Engineer: The target is an HTH asnC-type domain-containing protein: MISLDAFDLALLAALQRDGRATHQQLSEQVHLSASQVGRRLARLESEGVIEGYRVVLSPTGLGLGVTVFASVKLAHHGDAIVERFHEEISLLDAVQECYSVAGDADYMLRVVVPDLPALSEFVMRKLMRVPGVDNVRSNIVLTALKRDGALPLSHLGG

The starting binder is a nanobody, numbered sequentially along its chain: EVQLVESGGGLVQAGGSLRLFCAASGFTFEILYMAWLRQAPGKRREWVAMIASDGKTSYADSVKDRFTISRDNAKNTVSLQMNSLKPEDTAIYFCAATWELDGTPYVIETHWGQGTQVTVSS

Computed backbone of the complex, before any changes:
Amino acid sequence: MISLDAFDLALLAALQRDGRATHQQLSEQVHLSASQVGRRLARLESEGVIEGYRVVLSPTGLGLGVTVFASVKLAHHGDAIVERFHEEISLLDAVQECYSVAGDADYMLRVVVPDLPALSEFVMRKLMRVPGVDNVRSNIVLTALKRDGALPLSHLGG
Amino acid sequence: EVQLVESGGGLVQAGGSLRLFCAASGFTFEILYMAWLRQAPGKRREWVAMIASDGKTSYADSVKDRFTISRDNAKNTVSLQMNSLKPEDTAIYFCAATWELDGTPYVIETHWGQGTQVTVSS
């Protein structure tokens, strides 16, 4: 279990609000020296608490007007088929997330494409070619009400 | 339950022609897209042709100008006219369809049938 103190939690909260915050800006917000901020961030990164930094882009600003949650069922569940499915999915740029799920479907994908014709082409030309894929059900997102929410930290407070 | 049943496969000489048929049943609403895919022995399934409900078509480069996809919306059928067949066209051909789930707007399902064997001898 990774041990996080109140300063660690404050740094994580601040970074979740502004991933481009400088060590100086963070030091002012959490009342640590910039040197202490640097050491703590390095530790949080090396321990895997901070997994990385990425820019968040607007799908609509990039002409990616359709988001779907695609439920995928495999016809067969042998180890080789599952491994091939994972490899193939990792190569599909339209697939933003892929989860193994419980229930009638085997996987849930979040897929982003320009429009509905592109969705159909992606499913028919890309996804159905993946070994073992049997059935795909796409639930079209009507409105994105909340995206990329900050992870809650209150359960760690003492 | 939705079913897709392919037919029309068989053995044909190189340079010959076949017409595949696919009947879709169990639908109470319009099918949005229909398509043909194929899988040769030891190879992965590949896309061949697709047709939208408005009649717009698209084809894989390897079959362009030799194959023609068409659909009958009233009968929920799709066909694939395959001309100038080559040994490399030998495969199991699968019919696929995409439809809006009955009574559930904005939920789209894609499914395919069991396939029909096409064998092109040299």
């Amino acid at each position: 279990m990774i041990s996080l103190d109140a300063f660690d939690l404050a740094l994580l909260a601040a970074l979740q609000r502004d991933g481009r915050a400088t060590h100086q800006q963070l030091s002012e917000q959490v009342h640590l020296s910039a040197s202490q901020v640097g050491r703590r961030l390095a530790r949080l990164e090396s321990e895997g608490v901070i997994e990385g930094y990425r820019v968040v882009l607007s799908p609509t600003g990039l002409g990616l007007g359709v988001t779907v949650f695609a439920s995928v069922k495999l016809a067969h569940h042998g180890d080789a088929i599952v491994e091939r499915f994972h490899e193939e999915i990792s190569l599909l740029d339209a697939v933003q997330e892929c989860y193994s799920v419980a229930g009638d479907a085997d996987y849930m994908l979040r897929v982003v494409v320009p429009d509905l014709p592109a969705l159909s082409e992606f499913v028919m030309r890309k996804l159905m070619r993946v070994p073992g894929v049997d059935n795909v059900r796409s639930n079209i997102v009507l409105t994105a009400l909340k995206r990329d929410g900050a992870l809650p930290l209150s359960h760690l407070g003492g | 339950e939705v079913q897709l049943v392919e037919s029309g496969g068989g053995l044909v000489q190189a340079g010959g022609s076949l017409r595949l048929f696919c009947a879709a049943s169990g639908f109470t609403f319009e099918i949005l897209y229909m398509a043909w895919l194929r899988q040769a022995p030891g190879k992965r399934r590949e896309w061949v042709a697709m047709i939208a409900s408005d009649g717009k078509t698209s084809y894989a480069d390897s079959v362009k100008d030799r194959f023609t996809i068409s659909r009958d919306n009233a009968k929920n059928t799709v066909s694939l006219q395959m001309n100038s067949l080559k040994p490399e066209d030998t495969a199991i051909y699968f019919c696929a369809a995409t439809w809006e789930l009955d009574g559930t707007p904005y939920v789209i399902e894609t499914h395919w049938g069991q396939g029909t064997q096409v064998t092109v001898s040299s």

Analyst: Every structure here, and every gain, loss or tie, is computed rather than measured.

Engineer: Does the binder's I108P variant retain less predicted affinity than the starting template?

Analyst: Yes, it retains less. I108, in CDR3, pairs its backbone with target strand residue S138 and rests against target I140. Proline has no amide hydrogen, so it probably disrupts that pairing, and no reliable bound arrangement emerges.

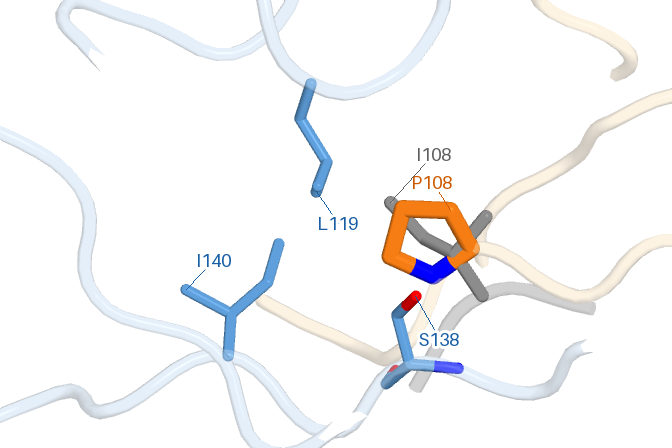
I108P near target L119, S138 and I140, with the old side chain gray, the new one orange and target residues blue. These views use one predicted model apiece and draw its polar contacts as dashes; some don't hold up in repeat predictions, and the text doesn't count them.

Engineer: Is T110M harmful or helpful to the modelled complex?

Analyst: Harmful. T110, also in CDR3, touches target helix residues V123 and M124 while its backbone bonds to target N135 and V136. The variant cannot be placed with confidence; methionine may be too long for this space.

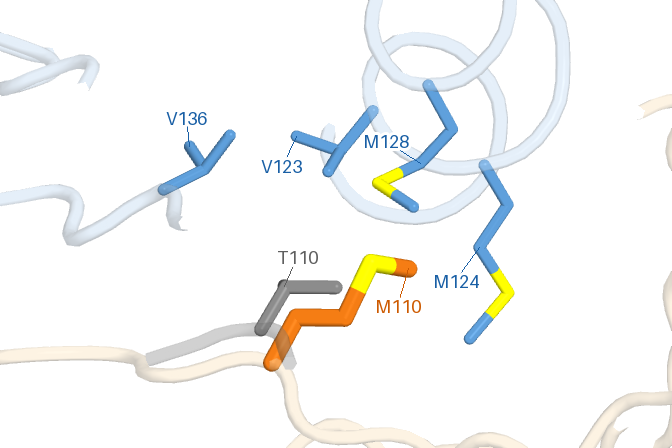
T110M with target V123, M124, M128 and V136.

Engineer: So if I introduce Y106W+E109R, does predicted binding go down?

Analyst: Yes, it drops. In CDR3, Y106 pairs with the backbone of target I140 and contacts target L142, while E109 forms a salt bridge with target R137. Arginine would put like charges together, a plausible cause, but the new geometry is uncertain and either replacement could contribute.

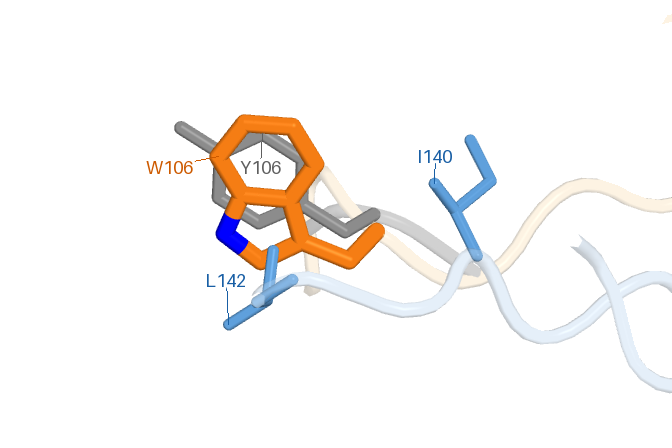
Y106W beside target I140 and L142.

Engineer: Does Y33W sacrifice computed binding strength?

Analyst: No, strength is roughly preserved, and the template stays. Y33, in CDR1, lies against target helix residue S120. Tryptophan adds a hydrogen bond there and reaches target M124, yet these extra contacts bring no clear benefit.

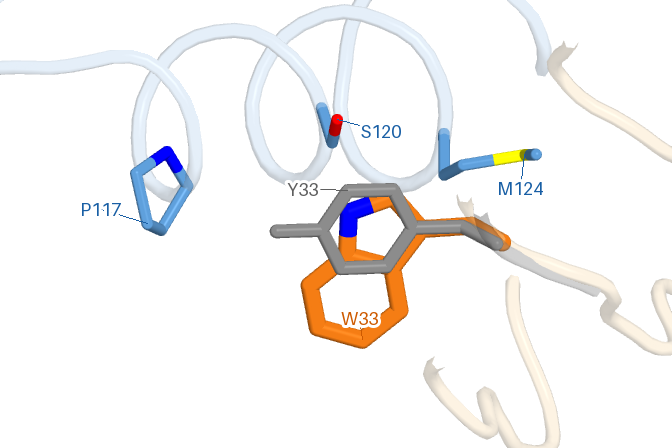
Y33W with target P117, S120 and M124.

Engineer: Is Y33F deleterious to predicted binding?

Analyst: No, it is advantageous, and this variant becomes the template. The ring still meets target S120 without its hydroxyl. Elsewhere, binder R45 gains a hydrogen bond to the backbone of target V133, and binder H111 loses one to target N135. Shedding a poorly satisfied polar group may help, though the contacts do not settle the reason.

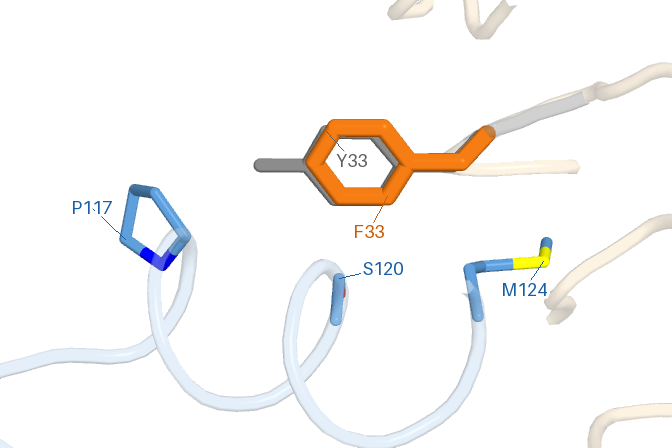
Y33F with target P117, S120 and M124.

Engineer: With F33 in place, does I108P retain less predicted affinity than the template?

Analyst: Yes, far less. I108 still pairs with the backbone of target S138, and the proline variant again has no dependable placement. That fits a need for an ordinary backbone along the target's strand.

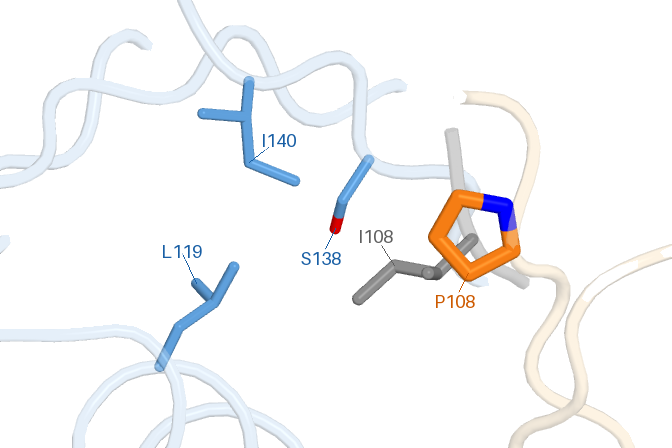
I108P laid onto the template's pose, near target L119, S138 and I140.

Engineer: Is Y106W+V107I harmful or helpful to the modelled complex?

Analyst: Harmful. W106 keeps the backbone bond to target I140 and the contact with target L142, but no longer nestles against I140. Binder I107 reaches target R137, where valine only grazes the strand. Farther away, binder R45 loses its bond to target M128. The added bulk may shift the fit, though neither replacement can be singled out.

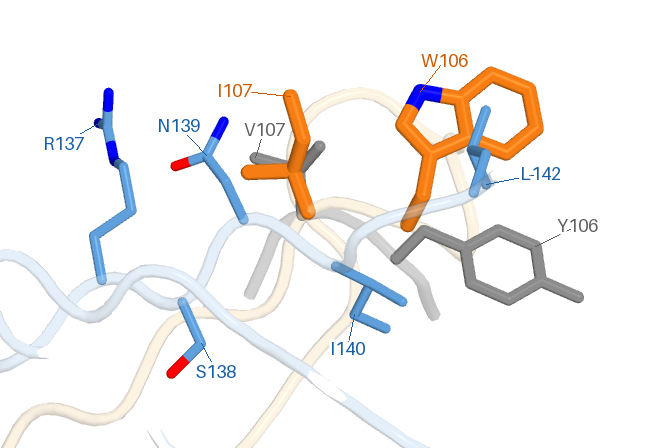
Y106W+V107I along target R137, S138, N139, I140 and L142.

Engineer: If I introduce T110V, does predicted binding go down?

Analyst: Yes, it drops. Valine keeps contact with target V123 and M128, but loses target M124 and the backbone pairing with target V136. Since the two side chains are similar in shape, threonine's hydroxyl may help hold this stretch in position.

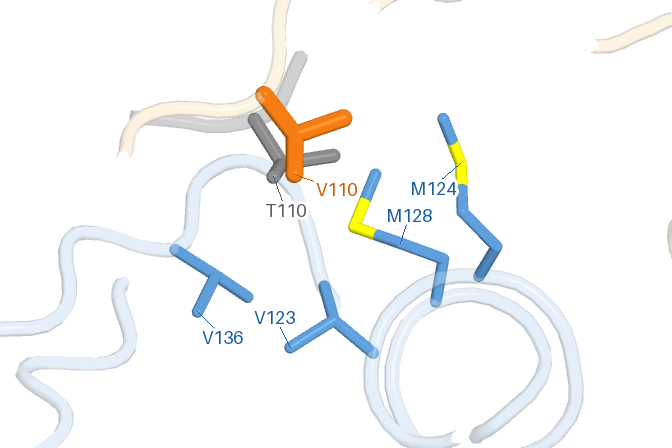
T110V among target V123, M124, M128 and V136.

Engineer: Does I108L sacrifice computed binding strength?

Analyst: No, strength improves, and L108 joins F33 in the template. The backbone bond to target S138 survives, while the side chain's contact moves from that serine to target I140. Binder F33 also picks up target P117. Leucine's shape may suit this hydrophobic neighbourhood better.

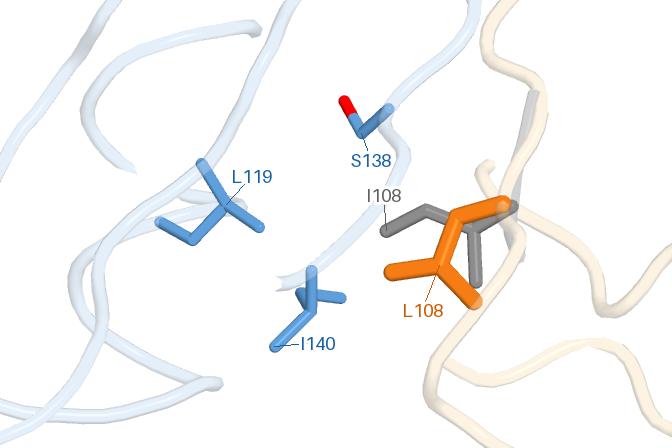
I108L near target L119, S138 and I140.

Engineer: Is F33P deleterious to predicted binding?

Analyst: Yes, severely. F33 lies against target P117 and S120, and with proline no convincing complex emerges. Losing the aromatic ring and constraining the CDR1 backbone could both matter.

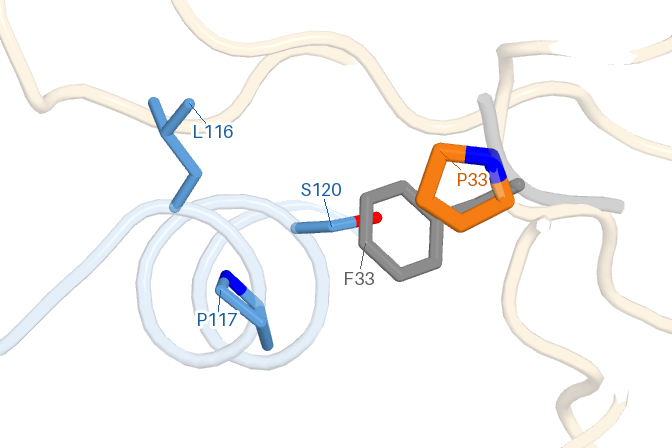
F33P laid onto the template's pose, near target L116, P117 and S120.

Engineer: Does E109D+T110R retain less predicted affinity than the template?

Analyst: Yes, far less. E109 bonds to target N135 and R137, and T110 fits against target V123 and M124. Aspartate keeps the charge but may fall short, while arginine probably crowds the helix. Without a trustworthy structure, both ideas remain inferences.

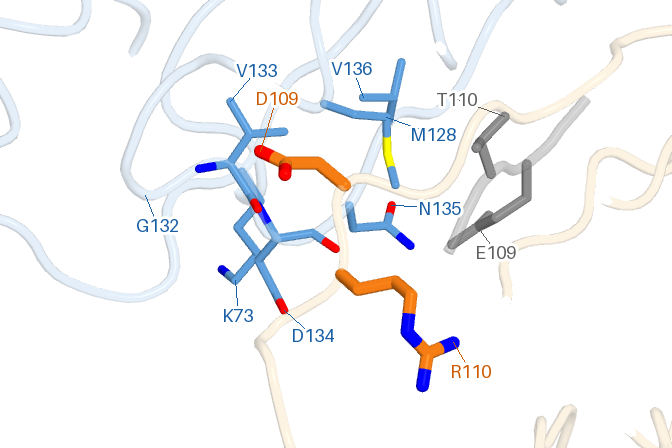
E109D+T110R laid onto the template's pose, near target M128, V133, D134, N135 and V136.

Engineer: Is L101G harmful or helpful to the modelled complex?

Analyst: Harmful. L101, in CDR3, leans on target R137, whereas glycine makes no lasting contact. The hydrogen bonds from binder E109 to target N135 and from binder H111 to target D134 also disappear. Leucine may both cover the arginine's hydrocarbon stem and steady the loop.

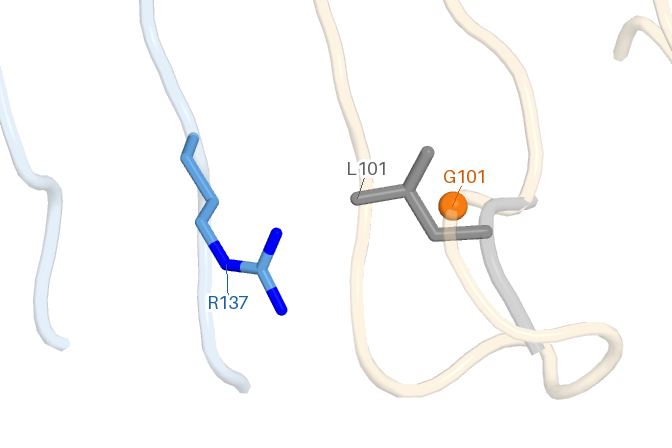
L101G beside target R137.

Engineer: So if I introduce V107L+E109F, does predicted binding go down?

Analyst: Yes, it drops sharply. V107 only brushes target S138 and N139, but E109 makes a salt bridge and a hydrogen bond that phenylalanine's side chain cannot supply. That is the likelier cause, although the replacements come together and the variant's position is unresolved.

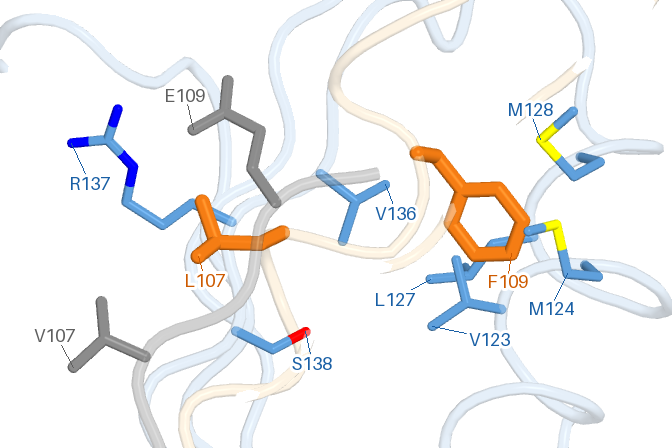
V107L+E109F laid onto the template's pose, with target V123, M124, M128, V136, R137 and S138.

Engineer: Does V107Q+E109A sacrifice computed binding strength?

Analyst: Yes, a great deal, and no credible binding mode remains. Alanine gives up the bonds to target R137 and N135 without adding bulk, which suggests that glutamate's chemistry matters. Trading the strand-favoring valine for glutamine could also cost something.

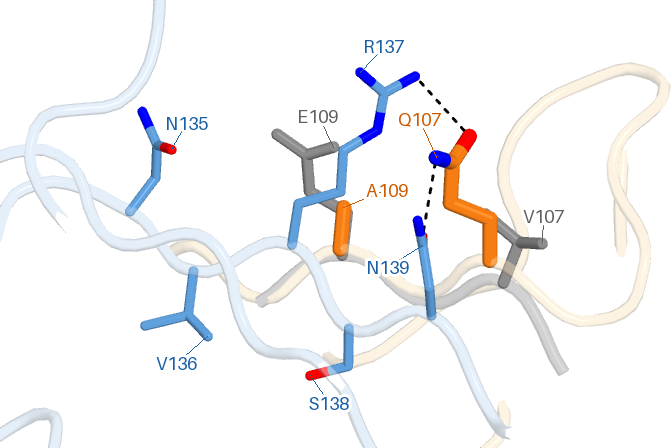
V107Q+E109A along target N135, V136, R137, S138 and N139.

Engineer: Is P105G+L108W deleterious to predicted binding?

Analyst: No, it is advantageous, and both replacements enter the template. W108 keeps the backbone bond to target S138 and the contact with target I140, and now spreads across target helix residues L116, L119 and S120. Binder P105 touches target L116, whereas G105 merely skims target I140. The large ring plausibly fills the space between helix and strand, perhaps with glycine making room, but their contributions are not separated.

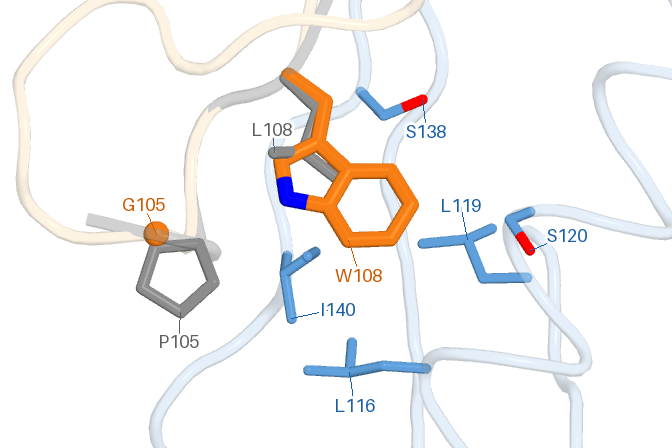
P105G+L108W with target L116, L119, S120, S138 and I140.

Engineer: Does F33Y+E109F retain less predicted affinity than this template?

Analyst: Yes, far less, and its placement is uncertain. F33 contacts target S120, as tyrosine does in the starting binder. Restoring tyrosine probably costs something, but removing E109's bonds to target N135 and R137 is the stronger suspect.

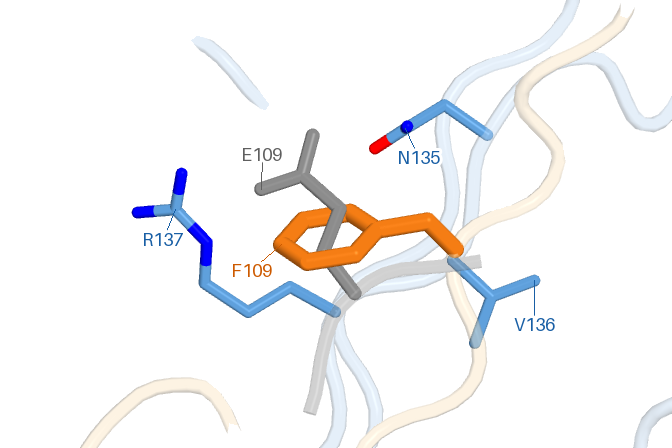
E109F laid onto the template's pose, near target N135, V136 and R137.

Engineer: Is G105I+E109P harmful or helpful to the modelled complex?

Analyst: Very harmful, leaving no reliable structure to inspect. G105 lies just within reach of target I140, so isoleucine may crowd or stiffen the loop. Proline removes the charge facing target R137 and may distort the paired backbone on either side.

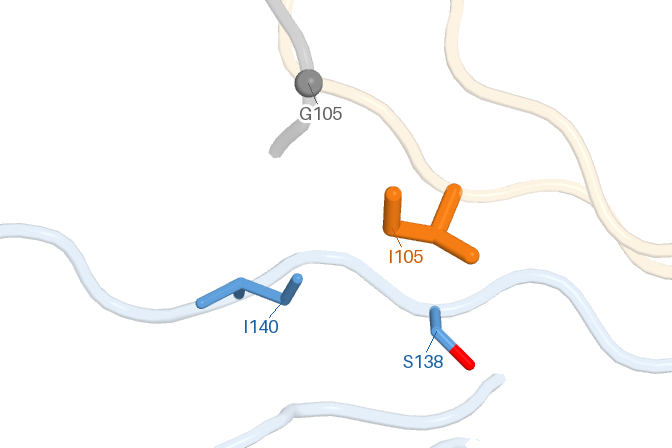
G105I laid onto the template's pose, near target S138 and I140.

Engineer: Which design comes out best overall?

Analyst: The one carrying Y33F+P105G+I108W relative to the start. It is predicted to bind far better than the starting binder, with moderate confidence in its interface: EVQLVESGGGLVQAGGSLRLFCAASGFTFEILFMAWLRQAPGKRREWVAMIASDGKTSYADSVKDRFTISRDNAKNTVSLQMNSLKPEDTAIYFCAATWELDGTGYVWETHWGQGTQVTVSS

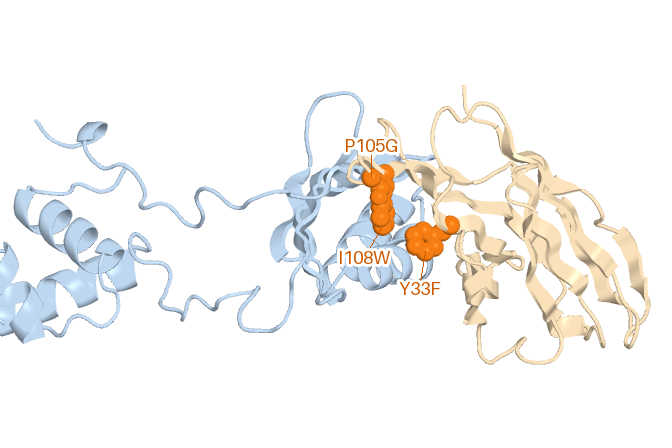
The whole final complex, with the target pale blue, the binder pale orange and side chains that differ from the start as orange spheres.

Engineer: What does this target want from a binder?

Analyst: The predictions favor a CDR3 that runs along the target's strand, with binder positions 106, 108 and 110 pairing backbones with target I140, S138 and V136. They favor a large hydrophobic side chain at 108, best as tryptophan alongside G105, together with tyrosine at 106 and the small, polar threonine at 110. Target R137 is met by the charge of binder E109 and the hydrocarbon of binder L101.

On the target's helix, binder F33 is the preferred ring against S120. Binder A35, L37, W47, M50, A96 and W112 cover the patch around target M124, R125 and M128, while framework R44 and R45 add polar contacts, though no variant tests these positions.

The predictions disfavor proline at 33 or 108, glycine at 101, and methionine or valine at 110. Every variant replacing E109 also fares worse, always with a second replacement present, so keeping that glutamate is the cautious choice.